User: The target is a Clostridium protein, or one domain of it, listed as "No significant y".

Target sequence: MAKQNKETTEERKIVKETKYCEVFKAVSIIDDDYYSSIEKIKVKSKNRDEIRFALYKDTFKMERQFIPRSLDLTEKQLLELFGKAIEGKVFSEEFVNLLREKLNKT

Starting nanobody, numbered sequentially: QVQLVESGGGLVQAGDSLRLSCAASGRRLSSLTSGWFRQALGKEREFVAVINGLNGSTYYTDSVKGRFTISRDNAKNTVYLQMNSLKPEDTAVYYCARSLYDVPNSPLKESDVPYWGQGTQVTVSS

Predicted starting complex, target first:
Amino acid sequence: MAKQNKETTEERKIVKETKYCEVFKAVSIIDDDYYSSIEKIKVKSKNRDEIRFALYKDTFKMERQFIPRSLDLTEKQLLELFGKAIEGKVFSEEFVNLLREKLNKT
Amino acid sequence: QVQLVESGGGLVQAGDSLRLSCAASGRRLSSLTSGWFRQALGKEREFVAVINGLNGSTYYTDSVKGRFTISRDNAKNTVYLQMNSLKPEDTAVYYCARSLYDVPNSPLKESDVPYWGQGTQVTVSS
């Protein structure tokens, strides 16, 4: 058994850190001066991974200024919420069909 | 209004070094994740290197690891690609890119890139 005989979870790089959380990954879309972002975070007080939905804005003073507040959920909570939204038809049928197509490409 | 301009390309010999620069105009681009792609004649454009806009970590395609270094100067809104030990296989048009895909240890895909430069030719003769 060589020095590498077990599957390892690679260390996660922190891309941004505040006193409340560590952020490991972020993706965004931009609309005018606003950034709508999904982020993988670790909440320090809970020592727990969550998914953050956050809003940022370009201002005269700063690019990507955080706009309080964010929505932070575990992946389990997020999945439960999406399931309820799909069943309750909060999303249009067109959106659900397009989302299904995106998921199939993974 | 928002532009990325590459410079520093040219004709060099195998084993030479070359440094590409990508200057951006526009306030929105100064802290974005930045990368380089290249396209050889008759081939699809391929990922080369990326520097994460949030923390500055880097990731490279395998064929350039150890030879190419991506870096940035946020004050100048400029990203660099230092290319050492150039090979004829590195001959391509090099494109700089800016992205909102802030995922470390991951290549960029073309679909992750809303902002592209015009490209600069690098030719490496044997």

Reply: All structures and binding effects here are computed, not measured, and may be mistaken.

User: The binder's Leu100, in CDR3, pairs backbones with target Ser28 and packs against it, Ile30 and Tyr35. Would asparagine in its place tighten or loosen the grip?

Reply: Loosen it greatly, the predictions say. No reliable pose emerges, probably because a small polar amide suits this greasy patch poorly.

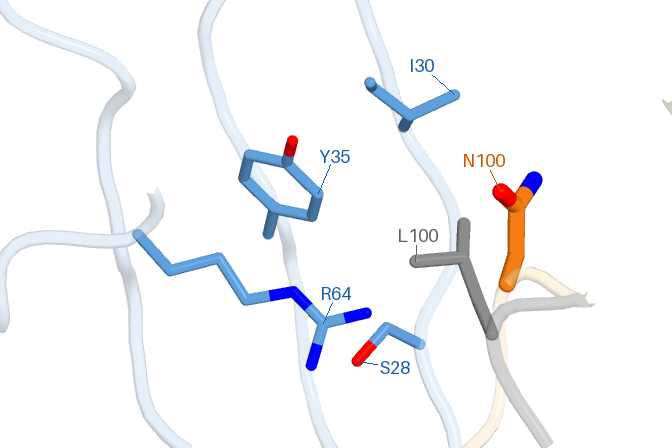
Asparagine (orange) overlaid on Leu100 (gray) in the earlier pose, with target Ser28, Ile30 and Tyr35 (blue). In every panel, a dashed line is a polar contact in that particular model; a bond that most other predictions lack is treated as absent in the text.

User: Asn105 in CDR3 hydrogen-bonds to target Lys13 and rests against it. Does aspartate in its place enhance binding?

Reply: Yes, predicted binding improves, making this the current lead. Aspartate keeps the packing and forms a salt bridge with Lys13, likely benefiting from opposite charge in a similar shape.

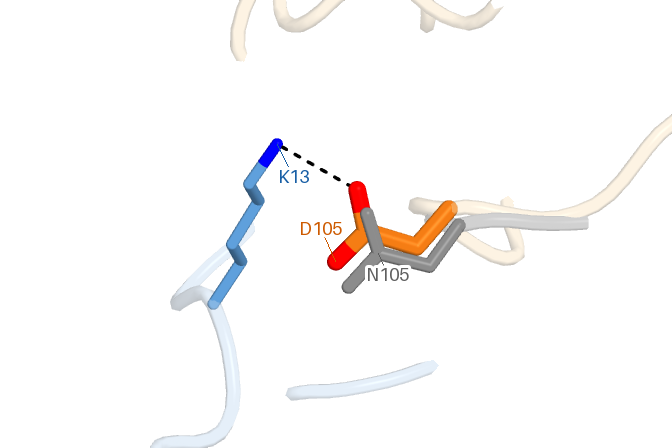
Aspartate in place of Asn105, beside target Lys13.

User: CDR1's Leu32 grazes target Tyr35 and Arg64. With aspartate in its place, plus tyrosine in place of the salt-bridging Asp105, does the binder attach better?

Reply: No, far less well in the prediction, with no trustworthy pose. Tyrosine cannot form that bridge, but either mutation could be responsible.

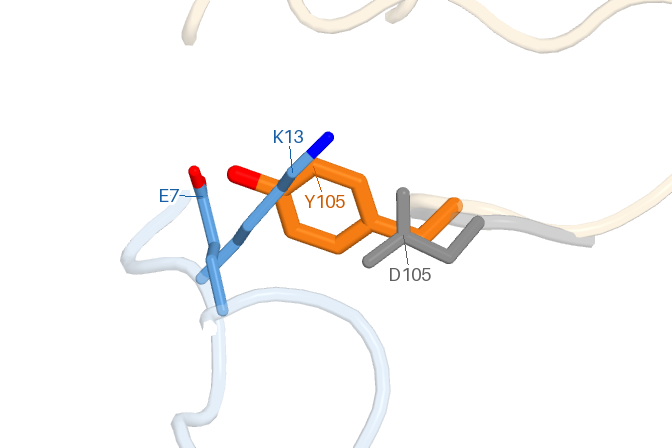
Tyrosine overlaid on Asp105, near target Glu7 and Lys13.

User: CDR3's Val103 lies against target Lys25. Would leucine in its place make a stronger or weaker candidate?

Reply: Weaker, by prediction. Leucine still touches Lys25, and binder Arg28 gains a salt bridge to target Glu63, so the contacts don't explain the decline.

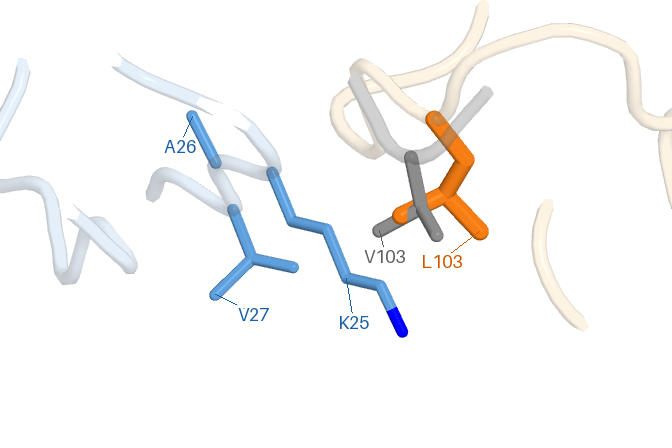
Leucine in place of Val103, near target Lys25, Ala26 and Val27.

User: Tyr101 in CDR3 packs against target Val27. With leucine in its place, does the variant bind more tightly than the current lead?

Reply: No, it is predicted to bind much less tightly. Leucine also reaches Val27, but perhaps the broad ring covers it better or braces the loop.

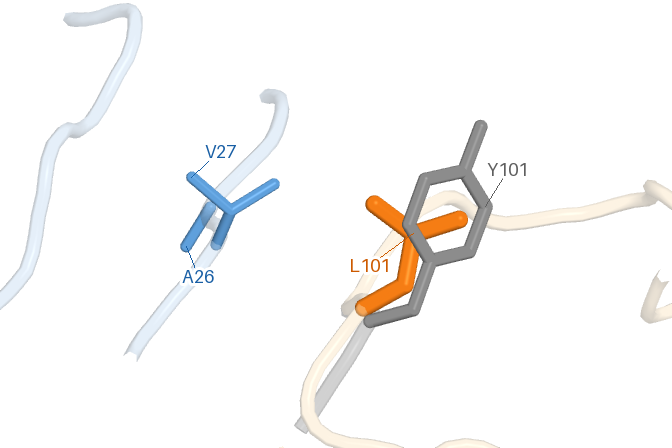
Leucine in place of Tyr101, near target Ala26 and Val27.

User: CDR3's Asp102 packs and pairs backbones with target Ala26, and forms a salt bridge with Arg64. Would glycine in its place mature affinity?

Reply: No, predicted affinity erodes sharply, and no dependable pose remains. Removing the side chain may both cost contact and leave the loop too flexible.

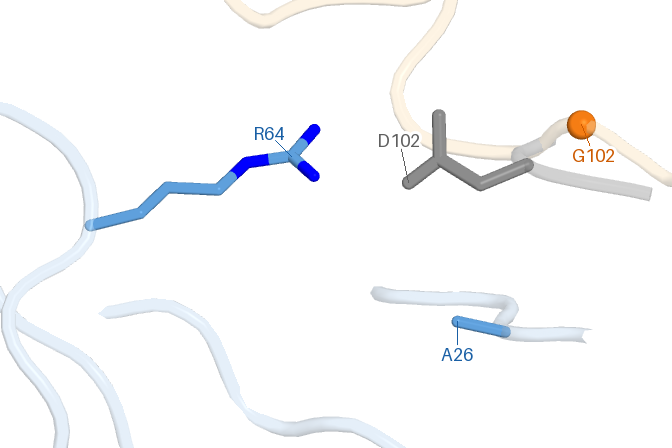
Glycine overlaid on Asp102, near target Ala26 and Arg64.

User: Tyr115, late in CDR3, just brushes target Ile30. Would tryptophan in its place tighten or loosen the grip?

Reply: Neither, the modelling suggests, so tyrosine stays. The larger ring packs against Ile30, but apparently adds little.

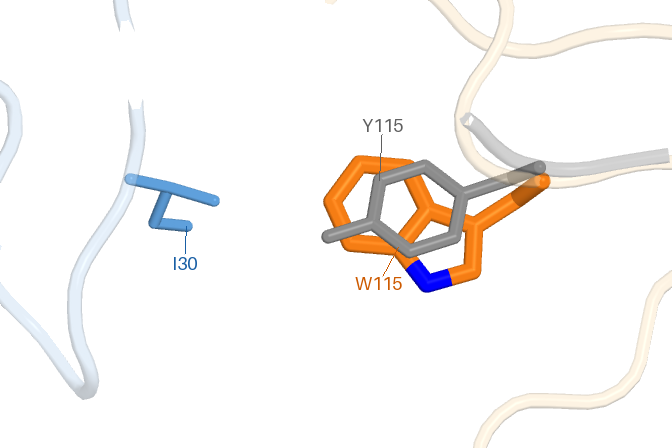
Tryptophan in place of Tyr115, beside target Ile30.

User: Does glutamate in place of that same Tyr115 enhance binding?

Reply: No, predicted binding falls steeply. Glutamate makes no lasting contact and the pose shifts. Binder Arg28 and Ser31 gain bonds to target Glu63 and Tyr35 respectively, but hydrogen bonds to Glu63 and Ile14 disappear. An aromatic ring here may support the binding orientation.

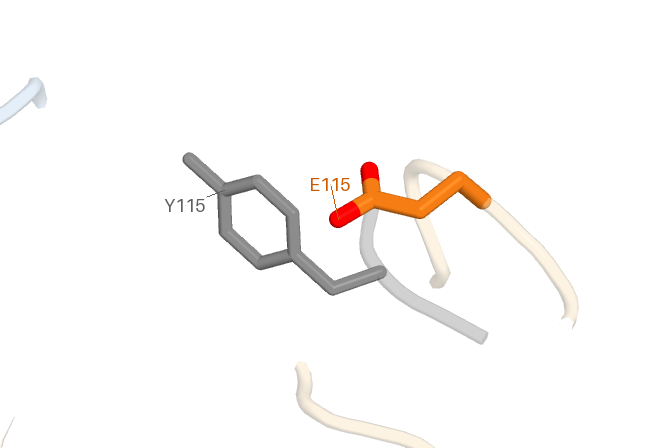
Glutamate in place of Tyr115 in the new pose, with no target residue close enough to draw.

User: CDR1's Ser30 hydrogen-bonds through its backbone to target Glu63, while Asp102 holds Ala26 and Arg64. With asparagine in place of Ser30 and tyrosine in place of Asp102, does the binder attach better?

Reply: Yes, it is predicted to, and both mutations join the current lead. Asn30 adds packing and a side-chain hydrogen bond to Glu63. Tyr102 keeps the Ala26 contacts but gives up the salt bridge. Binder Leu54 now meets target Arg64, while binder Arg27 loses its bridge to target Asp33. Closer packing may outweigh the losses, though neither mutation can be credited alone.

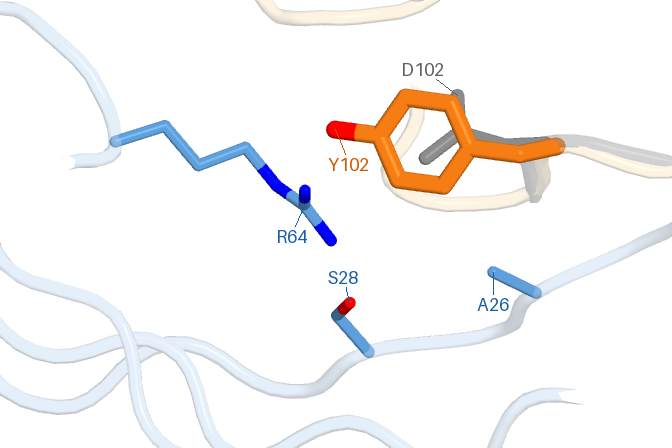
Tyrosine in place of Asp102, near target Ala26, Ser28 and Arg64.

User: CDR2's Asn55 hydrogen-bonds to the backbone of target Ile14 and touches Val15. Would phenylalanine in its place make a stronger or weaker candidate?

Reply: Much weaker, it seems, with no convincing predicted pose. The ring cannot supply that hydrogen bond and may crowd the site.

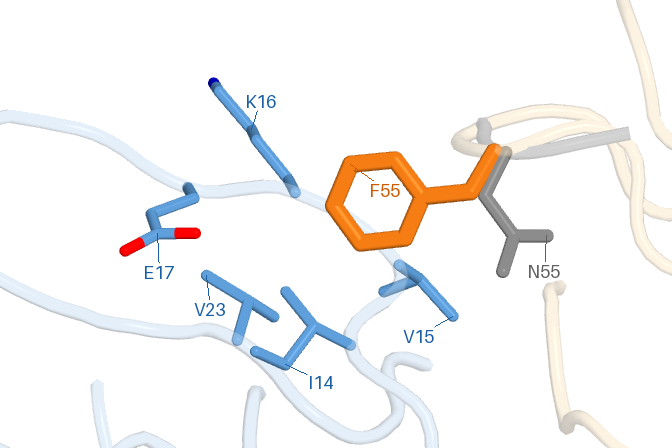
Phenylalanine overlaid on Asn55, near target Ile14, Val15 and Lys16.

User: Val103 still rests on target Lys25. In this newer background, does leucine in its place bind more tightly?

Reply: No, about as tightly in the prediction, so valine stays. Leucine keeps the Lys25 contact and Tyr102 packs against target Arg64, while binder Ser31 loses its backbone bond to Glu63. Leucine's earlier penalty apparently depends on its surroundings.

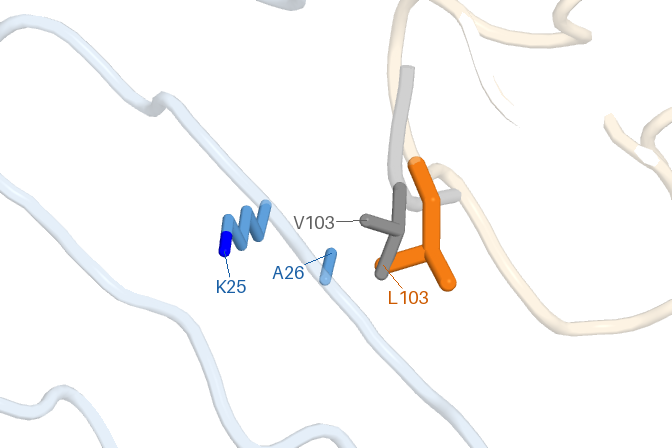
Leucine in place of Val103, near target Lys25 and Ala26.

User: Leu100 now touches target Ser28, Ile29, Ile30 and Tyr35. Would methionine in its place mature affinity?

Reply: No, predicted affinity stays flat, and leucine remains. Methionine keeps the backbone pairing and all the packing except with Ile29. Unlike asparagine, it is hydrophobic, which probably matters most here.

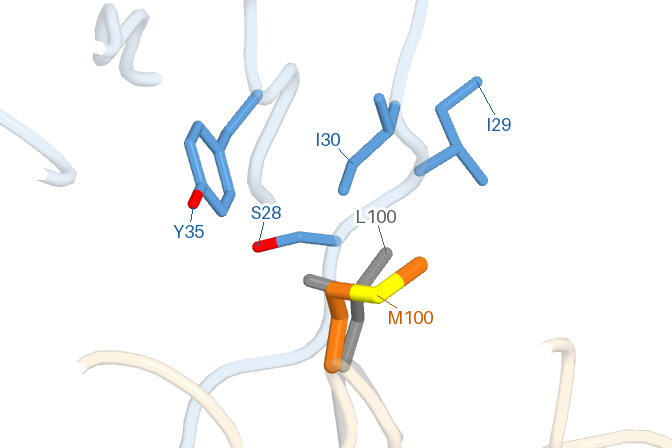
Methionine in place of Leu100, near target Ser28, Ile29, Ile30 and Tyr35.

User: CDR3's Asp112 makes no consistent target contact. Would glutamine in its place tighten or loosen the grip?

Reply: Tighten it, by prediction, and this becomes the current lead. Glutamine makes no consistent contact either, so the contacts offer no explanation. Removing the charge might affect the loop indirectly.

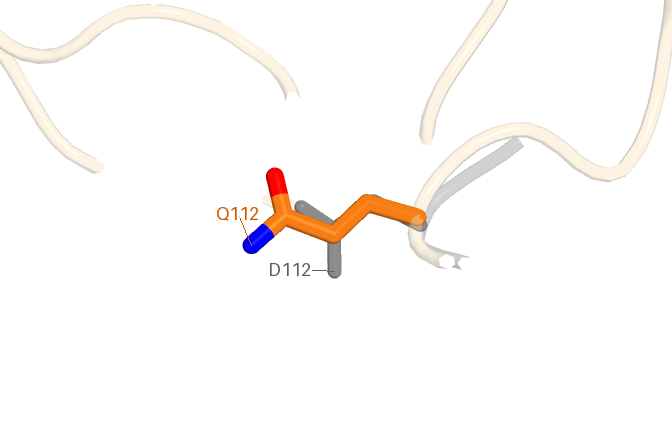
Glutamine in place of Asp112, with no target residue close enough to draw.

User: Does tryptophan in place of Asn55, which contacts target Ile14 and Val15, enhance binding?

Reply: No, predicted binding drops heavily, leaving no reliable pose. Like phenylalanine, it is probably too bulky to reproduce asparagine's bond to the backbone.

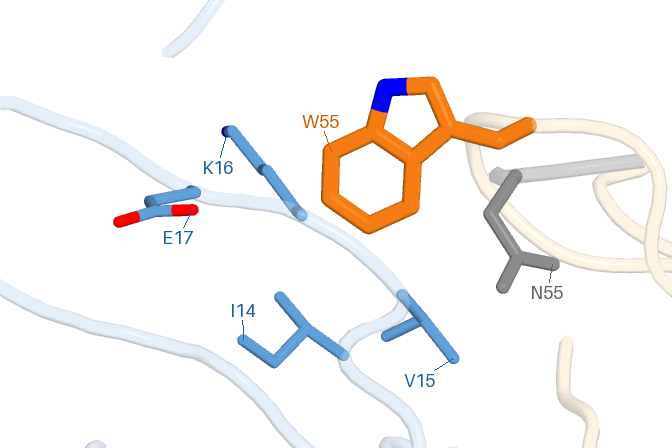
Tryptophan overlaid on Asn55, near target Ile14, Val15 and Lys16.

User: In the current lead, Tyr102 pairs backbones with target Ala26 and packs against it and Arg64. With glutamine in its place, does the binder attach better?

Reply: No, it is predicted to attach far less well. Glutamine holds no stable contact, and binder Ser31 loses a hydrogen bond to target Tyr35. Glutamine offers neither tyrosine's ring nor aspartate's charge, which may be alternative ways to engage Arg64.

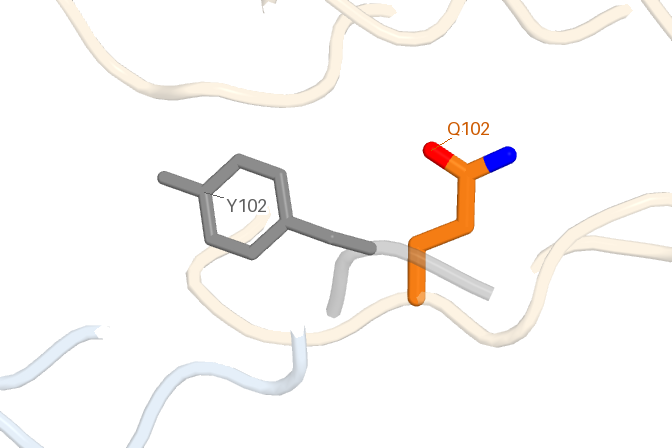
Glutamine in place of Tyr102 in the new pose, with no target residue close enough to draw.

User: Would methionine in place of Asn55, beside target Ile14 and Val15, make a stronger or weaker candidate?

Reply: Far weaker in the modelling, again without a credible pose. Even a flexible hydrophobic chain fares badly, suggesting that the small polar amide matters.

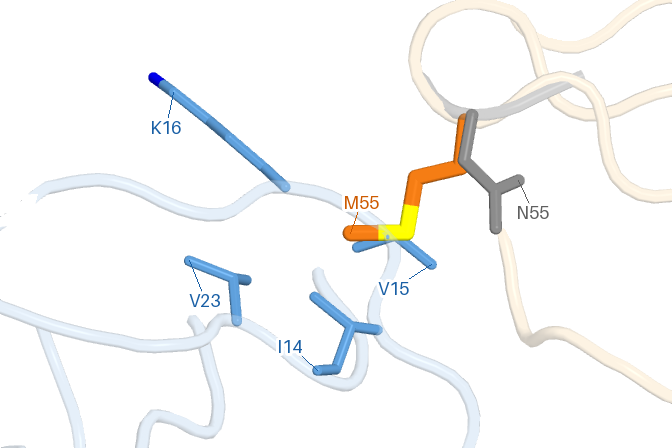
Methionine overlaid on Asn55, near target Ile14, Val15 and Lys16.

User: CDR3's Pro104 nestles against target Lys13 and Val15. With tyrosine in its place, does the variant bind more tightly?

Reply: No, predicted binding is much looser. Tyrosine touches Lys13 but loses Val15, and binder Asp105 stops packing against Lys13. Proline's compact, rigid ring probably positions this stretch of the loop.

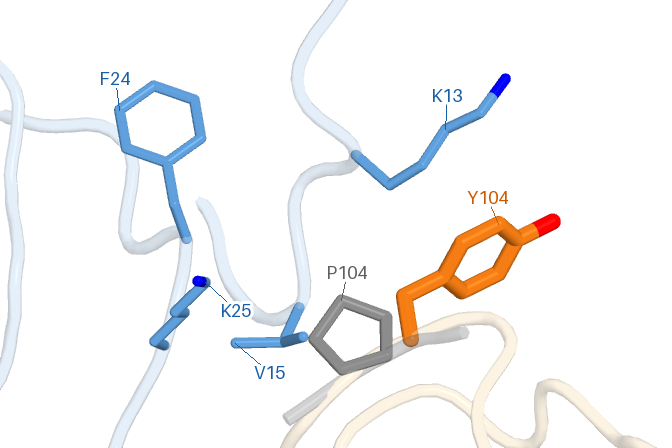
Tyrosine in place of Pro104, near target Lys13, Val15, Phe24 and Lys25.

User: Would phenylalanine in place of Tyr102, which contacts target Ala26 and Arg64, mature affinity?

Reply: No, it erodes predicted affinity, though less than glutamine does. The Ala26 contacts survive, but both this ring and binder Leu54 lose Arg64, and binder Ser31 loses its bond to target Tyr35. Tyrosine's hydroxyl may help organize this area.

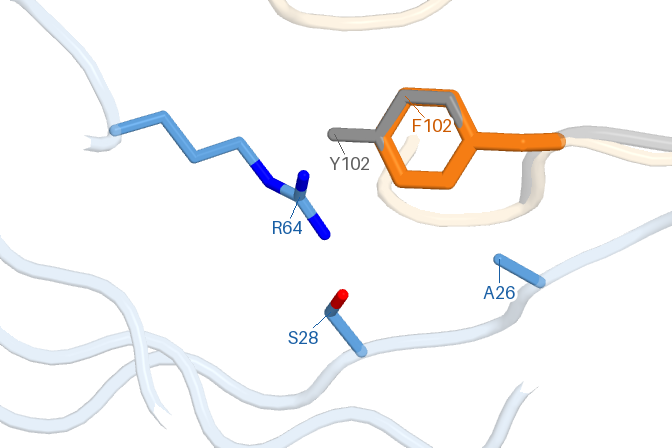
Phenylalanine in place of Tyr102, near target Ala26, Ser28 and Arg64.

User: CDR2's Ser57 only skims target Lys13. Would isoleucine in its place tighten or loosen the grip?

Reply: Neither, going by the predictions, so serine stays. Isoleucine packs against Lys13 while binder Ser31 loses its bond to target Tyr35, and the two effects may cancel.

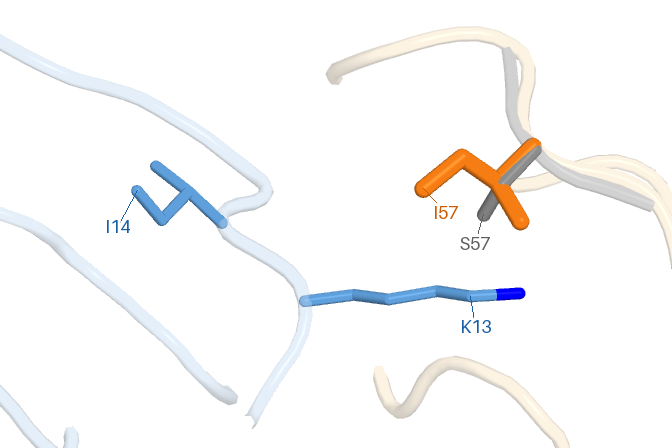
Isoleucine in place of Ser57, near target Lys13 and Ile14.

User: Which design is best overall, and what does this target want?

Reply: The round 13 design, carrying Asn30, Tyr102, Asp105 and Gln112, is predicted to bind far better than the starting nanobody: QVQLVESGGGLVQAGDSLRLSCAASGRRLNSLTSGWFRQALGKEREFVAVINGLNGSTYYTDSVKGRFTISRDNAKNTVYLQMNSLKPEDTAVYYCARSLYYVPDSPLKESQVPYWGQGTQVTVSS

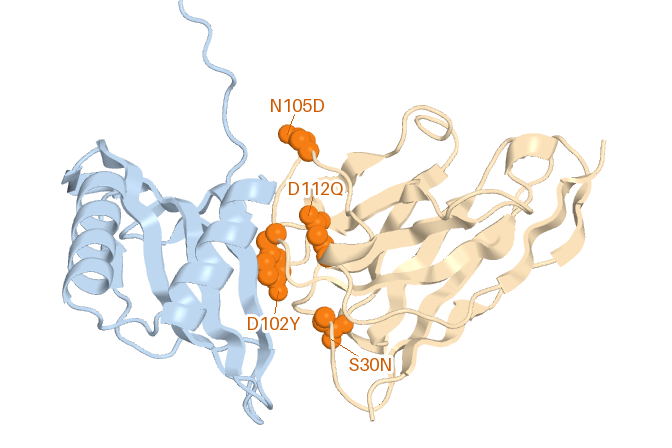
The final complex, with the target pale blue, the binder pale orange and the changed side chains as orange spheres.

The predictions favor a CDR3 that pairs backbones with the target's strand at Ala26 and Ser28. On the binder, they favor hydrophobic leucine or methionine at 100 against target Ile30 and Tyr35, and tyrosines at 101 against Val27 and at 102 against Ala26 and Arg64. They also favor proline at 104 and aspartate at 105 beside target Lys13.

In CDR2, the preference is for asparagine at 55, bonding to the backbone of target Ile14. In CDR1, binder Arg28, Asn30 and Ser31 hold target Glu63, though Asn30's own benefit is not isolated. Away from the main contacts, the binder does best with glutamine at 112 and an aromatic ring at 115.

The predictions argue against larger hydrophobic residues at binder position 55, asparagine at 100, leucine at 101, glycine, glutamine or phenylalanine at 102, tyrosine at 104 and glutamate at 115. Extra packing at 57 or 115 brings no predicted gain.